# A helical minibinder on a carrier domain

The starting design is a 79-residue minibinder that lays its third and fourth helices against the carrier domain of nonribosomal peptide synthetase 4 from Gibberella zeae.

Target: TDTTFVGQLLRKIWASVLRIPDESKLSGRSFISLGGDSIMAMQVMSRCRDHSIQLTMRDIMSGKSISDLVTLIEKEG

Starting binder: MSRAVREIIEELRRLFRRQGERAAEEVLRELGNGFARGDEDEIFEALNKLAPVWDAMQTTDPEVIAEFARLMRRLQRFL

Backbone model:
Amino acid sequence: TDTTFVGQLLRKIWASVLRIPDESKLSGRSFISLGGDSIMAMQVMSRCRDHSIQLTMRDIMSGKSISDLVTLIEKEG
Amino acid sequence: MSRAVREIIEELRRLFRRQGERAAEEVLRELGNGFARGDEDEIFEALNKLAPVWDAMQTTDPEVIAEFARLMRRLQRFL
């Protein structure tokens, strides 16, 4: 599992779900701070599963940035 | 469990039933139990199970999507 791949994938998924086409605006921000809510979090969780990436609702809604989530995923968290 | 939470979960049950999705019944029961006990872990565990059920429905009806979003936003306020 390539950390660069996972990070790139999460940025694409978040951009799509949040409808923020400029991926540079995601850096360092949490899903919630970018305007995400629980239904959007469900969409993220589902799309991640399509790529064999497991994130929970708590992970996504917690205030973690994409880089924090990549670290969490790499720990099999 | 507050009356508002009970109402929201009942509305969710009716929504999934109208869409022909029976897999949600057990998950929504678990969600209600989590709220009744104030058990945050049980609540999030149920939400983790609900997400794939909703996604698997592949709903495109904007009225159904709006109803689900409204109910989930109301429920979120009790987390």

The target offers a nonpolar patch, made of I39, M42, M45, M57 and M61, with polar groups around it. On binder helix 3, E40 and D41 form salt bridges with target R58, while F44 lies against target M57 and R58. Binder N48 hydrogen-bonds to the backbone of target M57, and binder L47 touches that same methionine. Farther along, A51 rests on target M42 and D55 hydrogen-bonds to target S46.

From helix 4, F68 and A69 cover target I39, with F68 also reaching M42. Binder Q76 hydrogen-bonds to target S38 and touches M61.

All structures and mutation effects here come from computational prediction, not from measurement. Each design is built from the incumbent, the best design so far, and compared with it.

## Helix 3 and the target's methionines

The first design combines F44I, N48S and F68Y, and predicted binding is far weaker. The model finds no reliable placement for the binder. Two side chains facing target M57 shrink, while the ring over target I39 and M42 gains a hydroxyl. This design cannot tell us which change matters most.

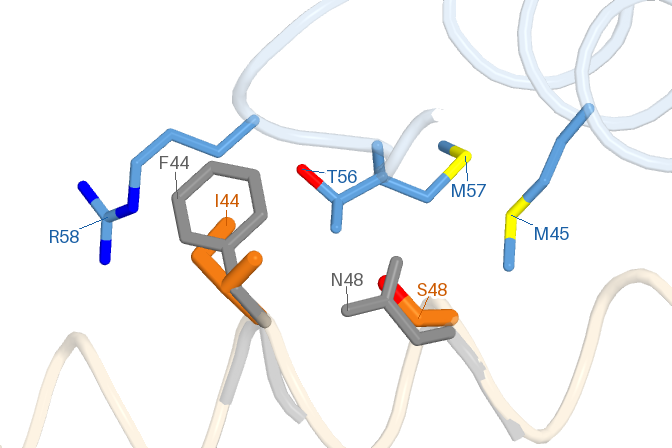
F44I and N48S, laid onto the earlier design's pose near target M45, T56, M57 and R58, with old side chains gray, new ones orange and target residues blue. Each close-up shows one of several predicted models, with close polar atoms joined by dashes; the text goes by what most predictions agree on, which may be fewer bonds.

A51W is predicted to weaken binding greatly. The alanine sits directly against target M42, and with tryptophan there the complex has no dependable pose. A methyl group in contact with the target suggests that the backbones approach closely, probably leaving no room for an indole.

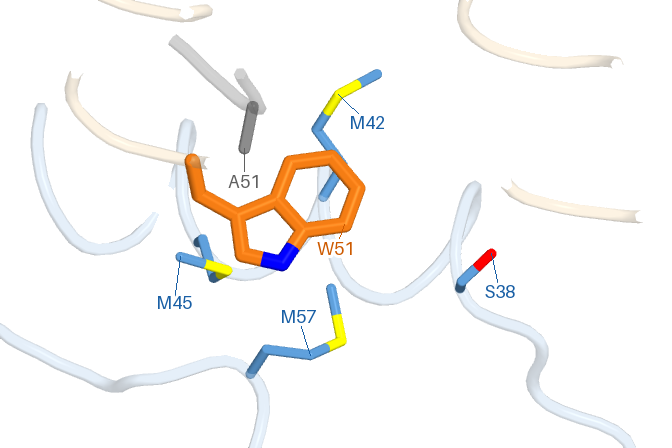
A51W among target S38, M42, M45 and M57.

With F44W, predicted binding is far stronger. Tryptophan keeps the phenylalanine's contacts with target M57 and R58 and extends to M61, although binder E40 stops packing against R58. Aromatic faces pair well with both methionine and arginine, and the broader ring probably covers this surface more fully. This design becomes the incumbent.

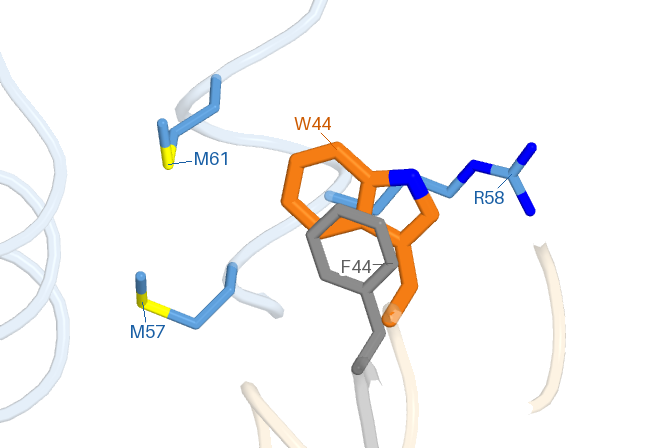
F44W beside target M57, R58 and M61.

## Helix 4 and the middle of helix 3

M72L leaves predicted binding essentially unchanged. On helix 4, the methionine only grazes target S38 and M42, whereas leucine settles against both and against I39. The closer packing brings no evident gain, so the incumbent keeps M72.

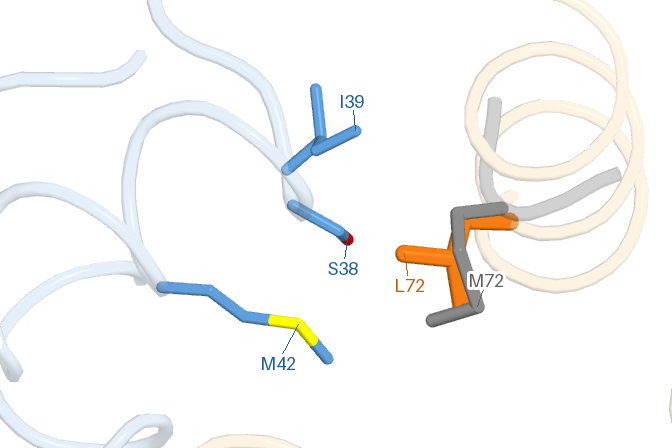
M72L facing target S38, I39 and M42.

N48W makes predicted binding much weaker. In the incumbent, the asparagine lies against target T56 and hydrogen-bonds to the backbone of M57. The tryptophan design cannot be placed with confidence. Reaching a target's main chain takes a close approach, which a bulky ring probably obstructs.

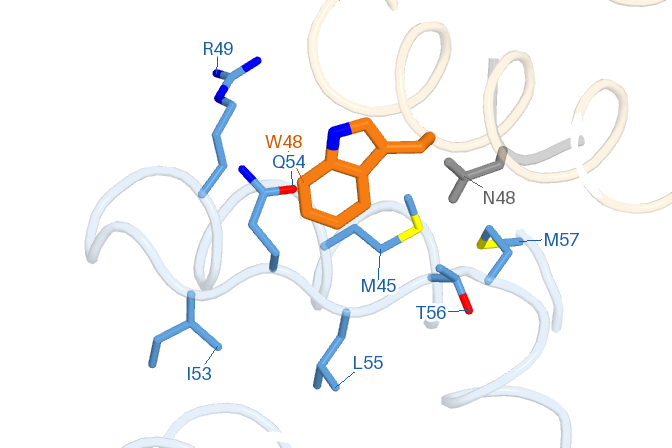
N48W near target M45, R49, T56 and M57.

For A69D, predicted binding is far weaker. Aspartate still touches target I39, as alanine does, but it brings a negative charge close to target D37. Repulsion between the carboxylates is a likely cause, together with the cost of drawing a charged group out of water and against an isoleucine.

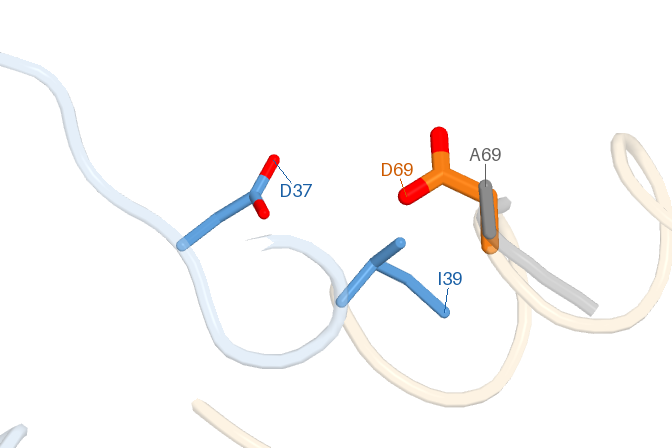
A69D next to target D37 and I39.

N48Q is predicted to weaken binding. Glutamine preserves both the contact with target T56 and the hydrogen bond to the M57 backbone, but on the other helix, binder A69 loses touch with target I39. Perhaps the extra methylene can be accommodated only by shifting the binder a little.

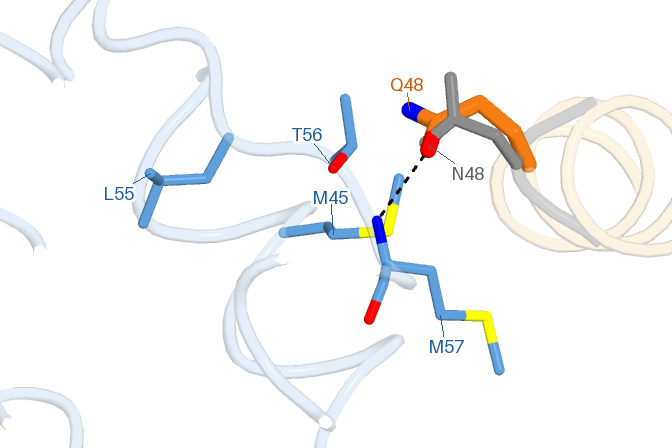
N48Q with target M45, L55, T56 and M57.

## Around target M42 and M45

D55M is predicted to strengthen binding. In the incumbent, this helix 3 aspartate hydrogen-bonds to target S46 and forms a salt bridge with R49. Methionine gives up both interactions and instead lies across target M42, Q43 and S46. Polar bonds at a protein surface compete with water and often yield little net benefit, so covering more of the target's helix may be worth more. M55 joins W44 in the new incumbent.

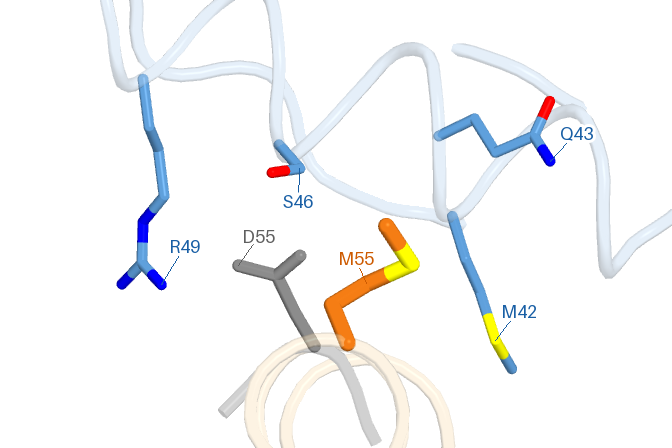
D55M along target M42, Q43, S46 and R49.

F68Y on its own makes predicted binding far weaker. Tyrosine contacts target I39 and M42 just as phenylalanine does, so the contacts do not explain the drop. One possibility is that the added hydroxyl is crowded or lacks a hydrogen-bonding partner in these nonpolar surroundings.

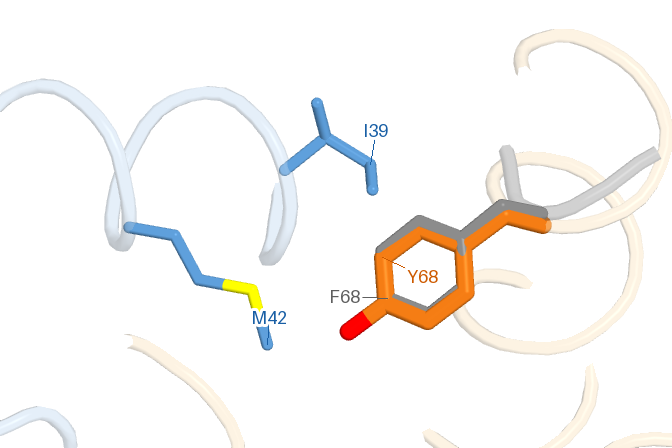
F68Y against target I39 and M42.

Predicted binding is weaker with N48S alone. Serine retains the hydrogen bond to the backbone of target M57 but loses the asparagine's packing against M45 and T56. Binder L47 gains a contact with target M57, without making up the difference. Since both the shorter serine and the longer glutamine keep the hydrogen bond yet fall behind, side-chain length appears to matter here too.

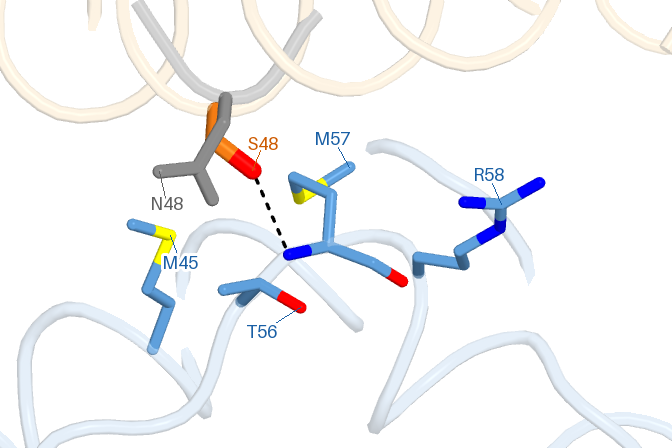
N48S near target M45, T56, M57 and R58.

M55K is predicted to weaken binding. Lysine touches target S46 and hydrogen-bonds to it, but the methionine's contacts with M42 and Q43 disappear. As with the original aspartate, a bond to this serine seems a poor substitute for broader nonpolar coverage.

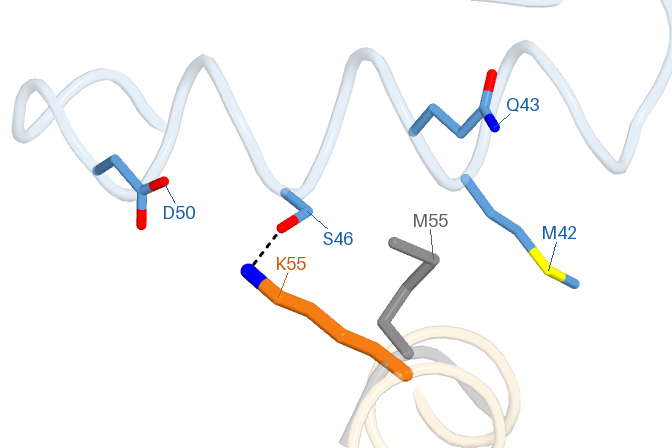
M55K beside target M42, Q43, S46 and D50.

Together, D41N, N48K and F68Y give far weaker predicted binding. No convincing complex emerges. The mutations remove a charge that pairs with target R58, put a long cationic side chain where asparagine meets the M57 backbone, and repeat the tyrosine substitution. F68Y is very costly by itself, so we learn little about the other two.

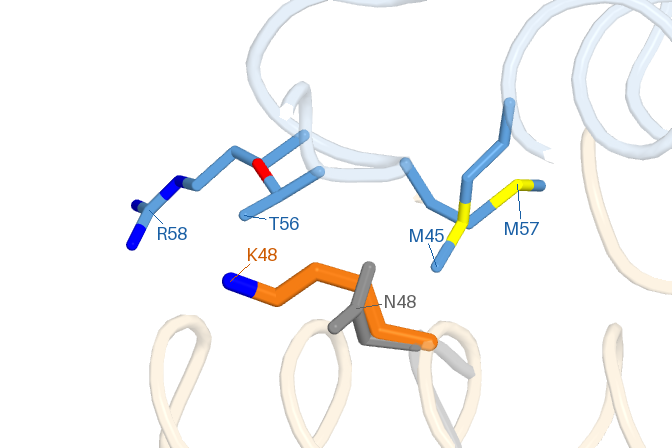
N48K, laid onto the earlier design's pose, with target M45, T56, M57 and R58.

With M55A, predicted binding is weaker. Alanine makes no lasting contact with the target, leaving behind the methionine's packing on M42, Q43 and S46. This suggests that the benefit of methionine involves its reach, and goes beyond simply removing the aspartate's charge.

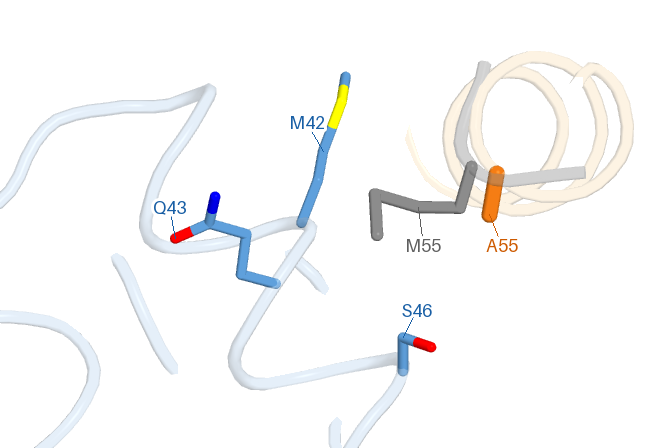
M55A opposite target M42, Q43 and S46.

## The edge at target R58

E40K has no appreciable effect on predicted binding. The glutamate's salt bridge with target R58 is lost, and lysine only brushes the arginine. Tolerance of a charge reversal suggests that this pairing contributes little, perhaps because binder D41 also serves as a partner for R58.

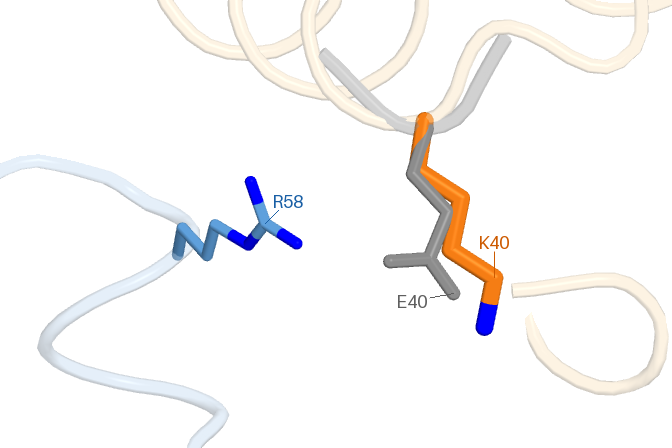
E40K near target R58.

Predicted binding also stays about level with E40M. Methionine replaces the salt bridge with only a glancing contact to target R58. Negative, positive and neutral side chains thus perform similarly, as one would expect of a position at the rim. The incumbent retains E40.

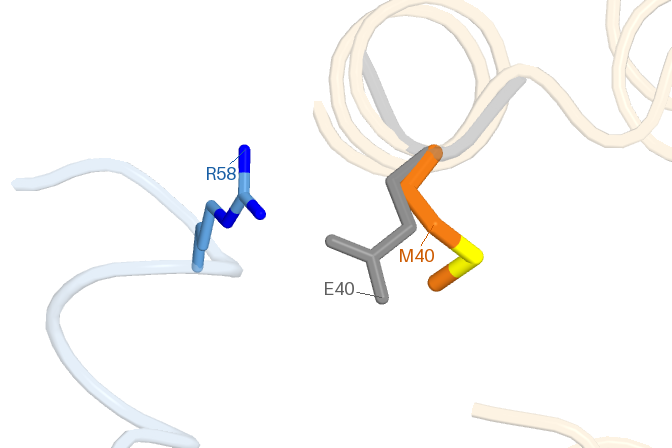
E40M near target R58.

## Across the binding face

The combination of D41G, M55L and M72F is predicted to weaken binding greatly. The binder no longer has a well-defined position on the target. Glycine removes a salt bridge to target R58 and tends to destabilize helices. Leucine puts a shorter, branched chain where methionine spans target M42, Q43 and S46, and phenylalanine adds a rigid ring near target I39. Any of these could contribute.

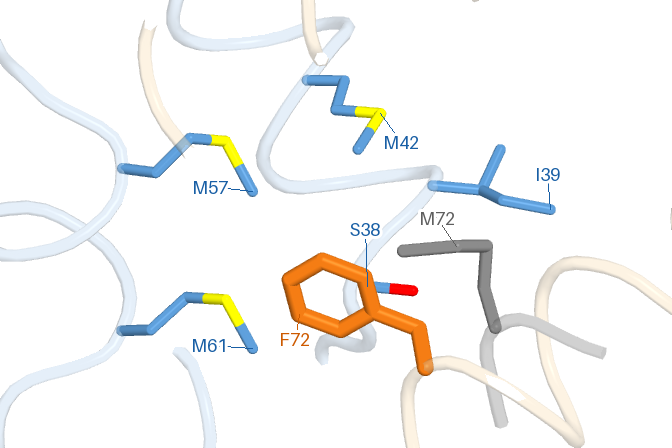
M72F among target S38, I39, M42, M57 and M61.

For P52Q, W54Y and F68P together, predicted binding is far weaker. In the incumbent, binder P52 skims target R49, W54 leans on target M42, and F68 covers target I39 and M42. The mutant yields no trustworthy pose. Proline at 68 is a natural suspect, since it removes the ring and disrupts backbone hydrogen bonding within helix 4, but its effect is not isolated.

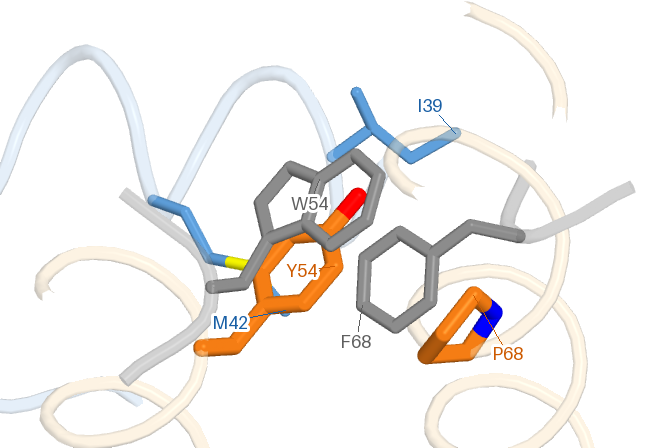
F68P and W54Y by target I39 and M42.

A design carrying E40W, A51Y and M55S shows much weaker predicted binding. How it would sit on the target is unresolved. Tyrosine replaces an alanine tucked against target M42 and M57, recalling the suspected crowding with A51W. Serine is probably too short to reproduce the packing of binder M55, and tryptophan removes the E40 salt bridge. Their separate contributions are unknown.

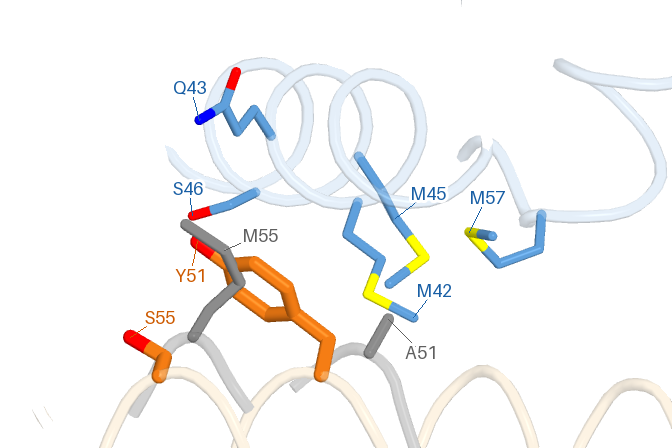
A51Y and M55S facing target M42, Q43, M45, S46 and M57.

R22L, N48D and R73L together are predicted to strengthen binding. Aspartate, nearly the same shape as asparagine, keeps the hydrogen bond to the target M57 backbone and the packing against M45 and T56, and adds packing against M57. Its carboxylate should be a good acceptor for a backbone NH.

On helix 4, leucine at 73 trades the arginine's salt bridge with target D37 for packing against the same residue. Position 22, on helix 2, has no sustained target contact before or after, and binder E40 loses its salt bridge with target R58. No single mutation can take the credit, and all three enter the incumbent.

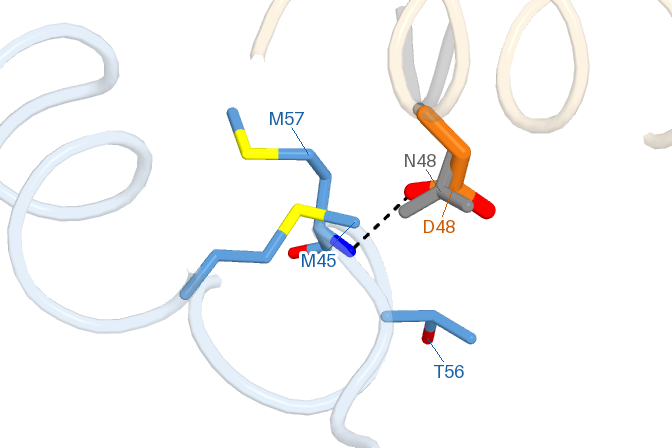
N48D with target M45, T56 and M57.

## What this target wants from a binder

The best design overall carries R22L, F44W, N48D, D55M and R73L. Its interface is modelled with confidence, and its predicted binding is far stronger than that of the starting design.

Final binder: MSRAVREIIEELRRLFRRQGELAAEEVLRELGNGFARGDEDEIWEALDKLAPVWMAMQTTDPEVIAEFARLMLRLQRFL

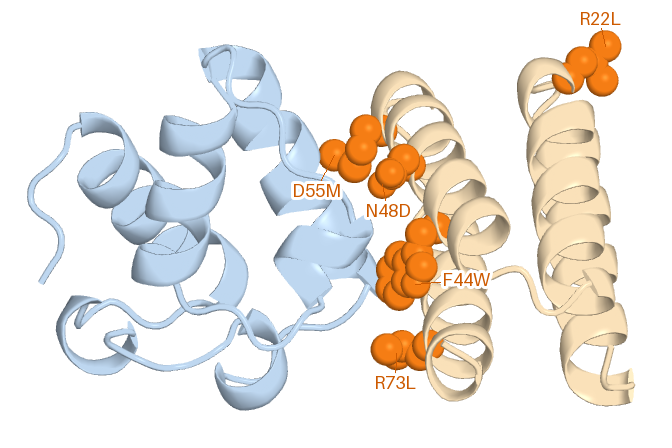
The whole final complex, with the target pale blue, the binder pale orange and side chains that differ from the start as orange spheres.

The predictions favor nonpolar side chains sized to each part of the target's methionine-rich face. Binder position 44 does best with a broad tryptophan ring over target M57, R58 and M61. Position 55 favors methionine, long enough to span target M42, Q43 and S46, over aspartate, lysine or alanine. Phenylalanine suits position 68, against target I39 and M42, while the close approaches at 51 and 69 favor keeping alanine. Position 72 accepts methionine or leucine.

Among polar contacts, the predictions favor asparagine or aspartate at binder position 48, where the side chain both packs and bonds to the backbone of target M57. Binder Q76 bonds to target S38 and binder D41 pairs with target R58 in both the starting and final designs, though neither is tested alone. The salt bridge from binder E40 appears dispensable.

The changes to avoid, by these predictions, are a large ring at 48 or 51, a longer or shorter polar side chain at 48, a hydroxyl on the ring at 68, and a negative charge at 69 beside target D37.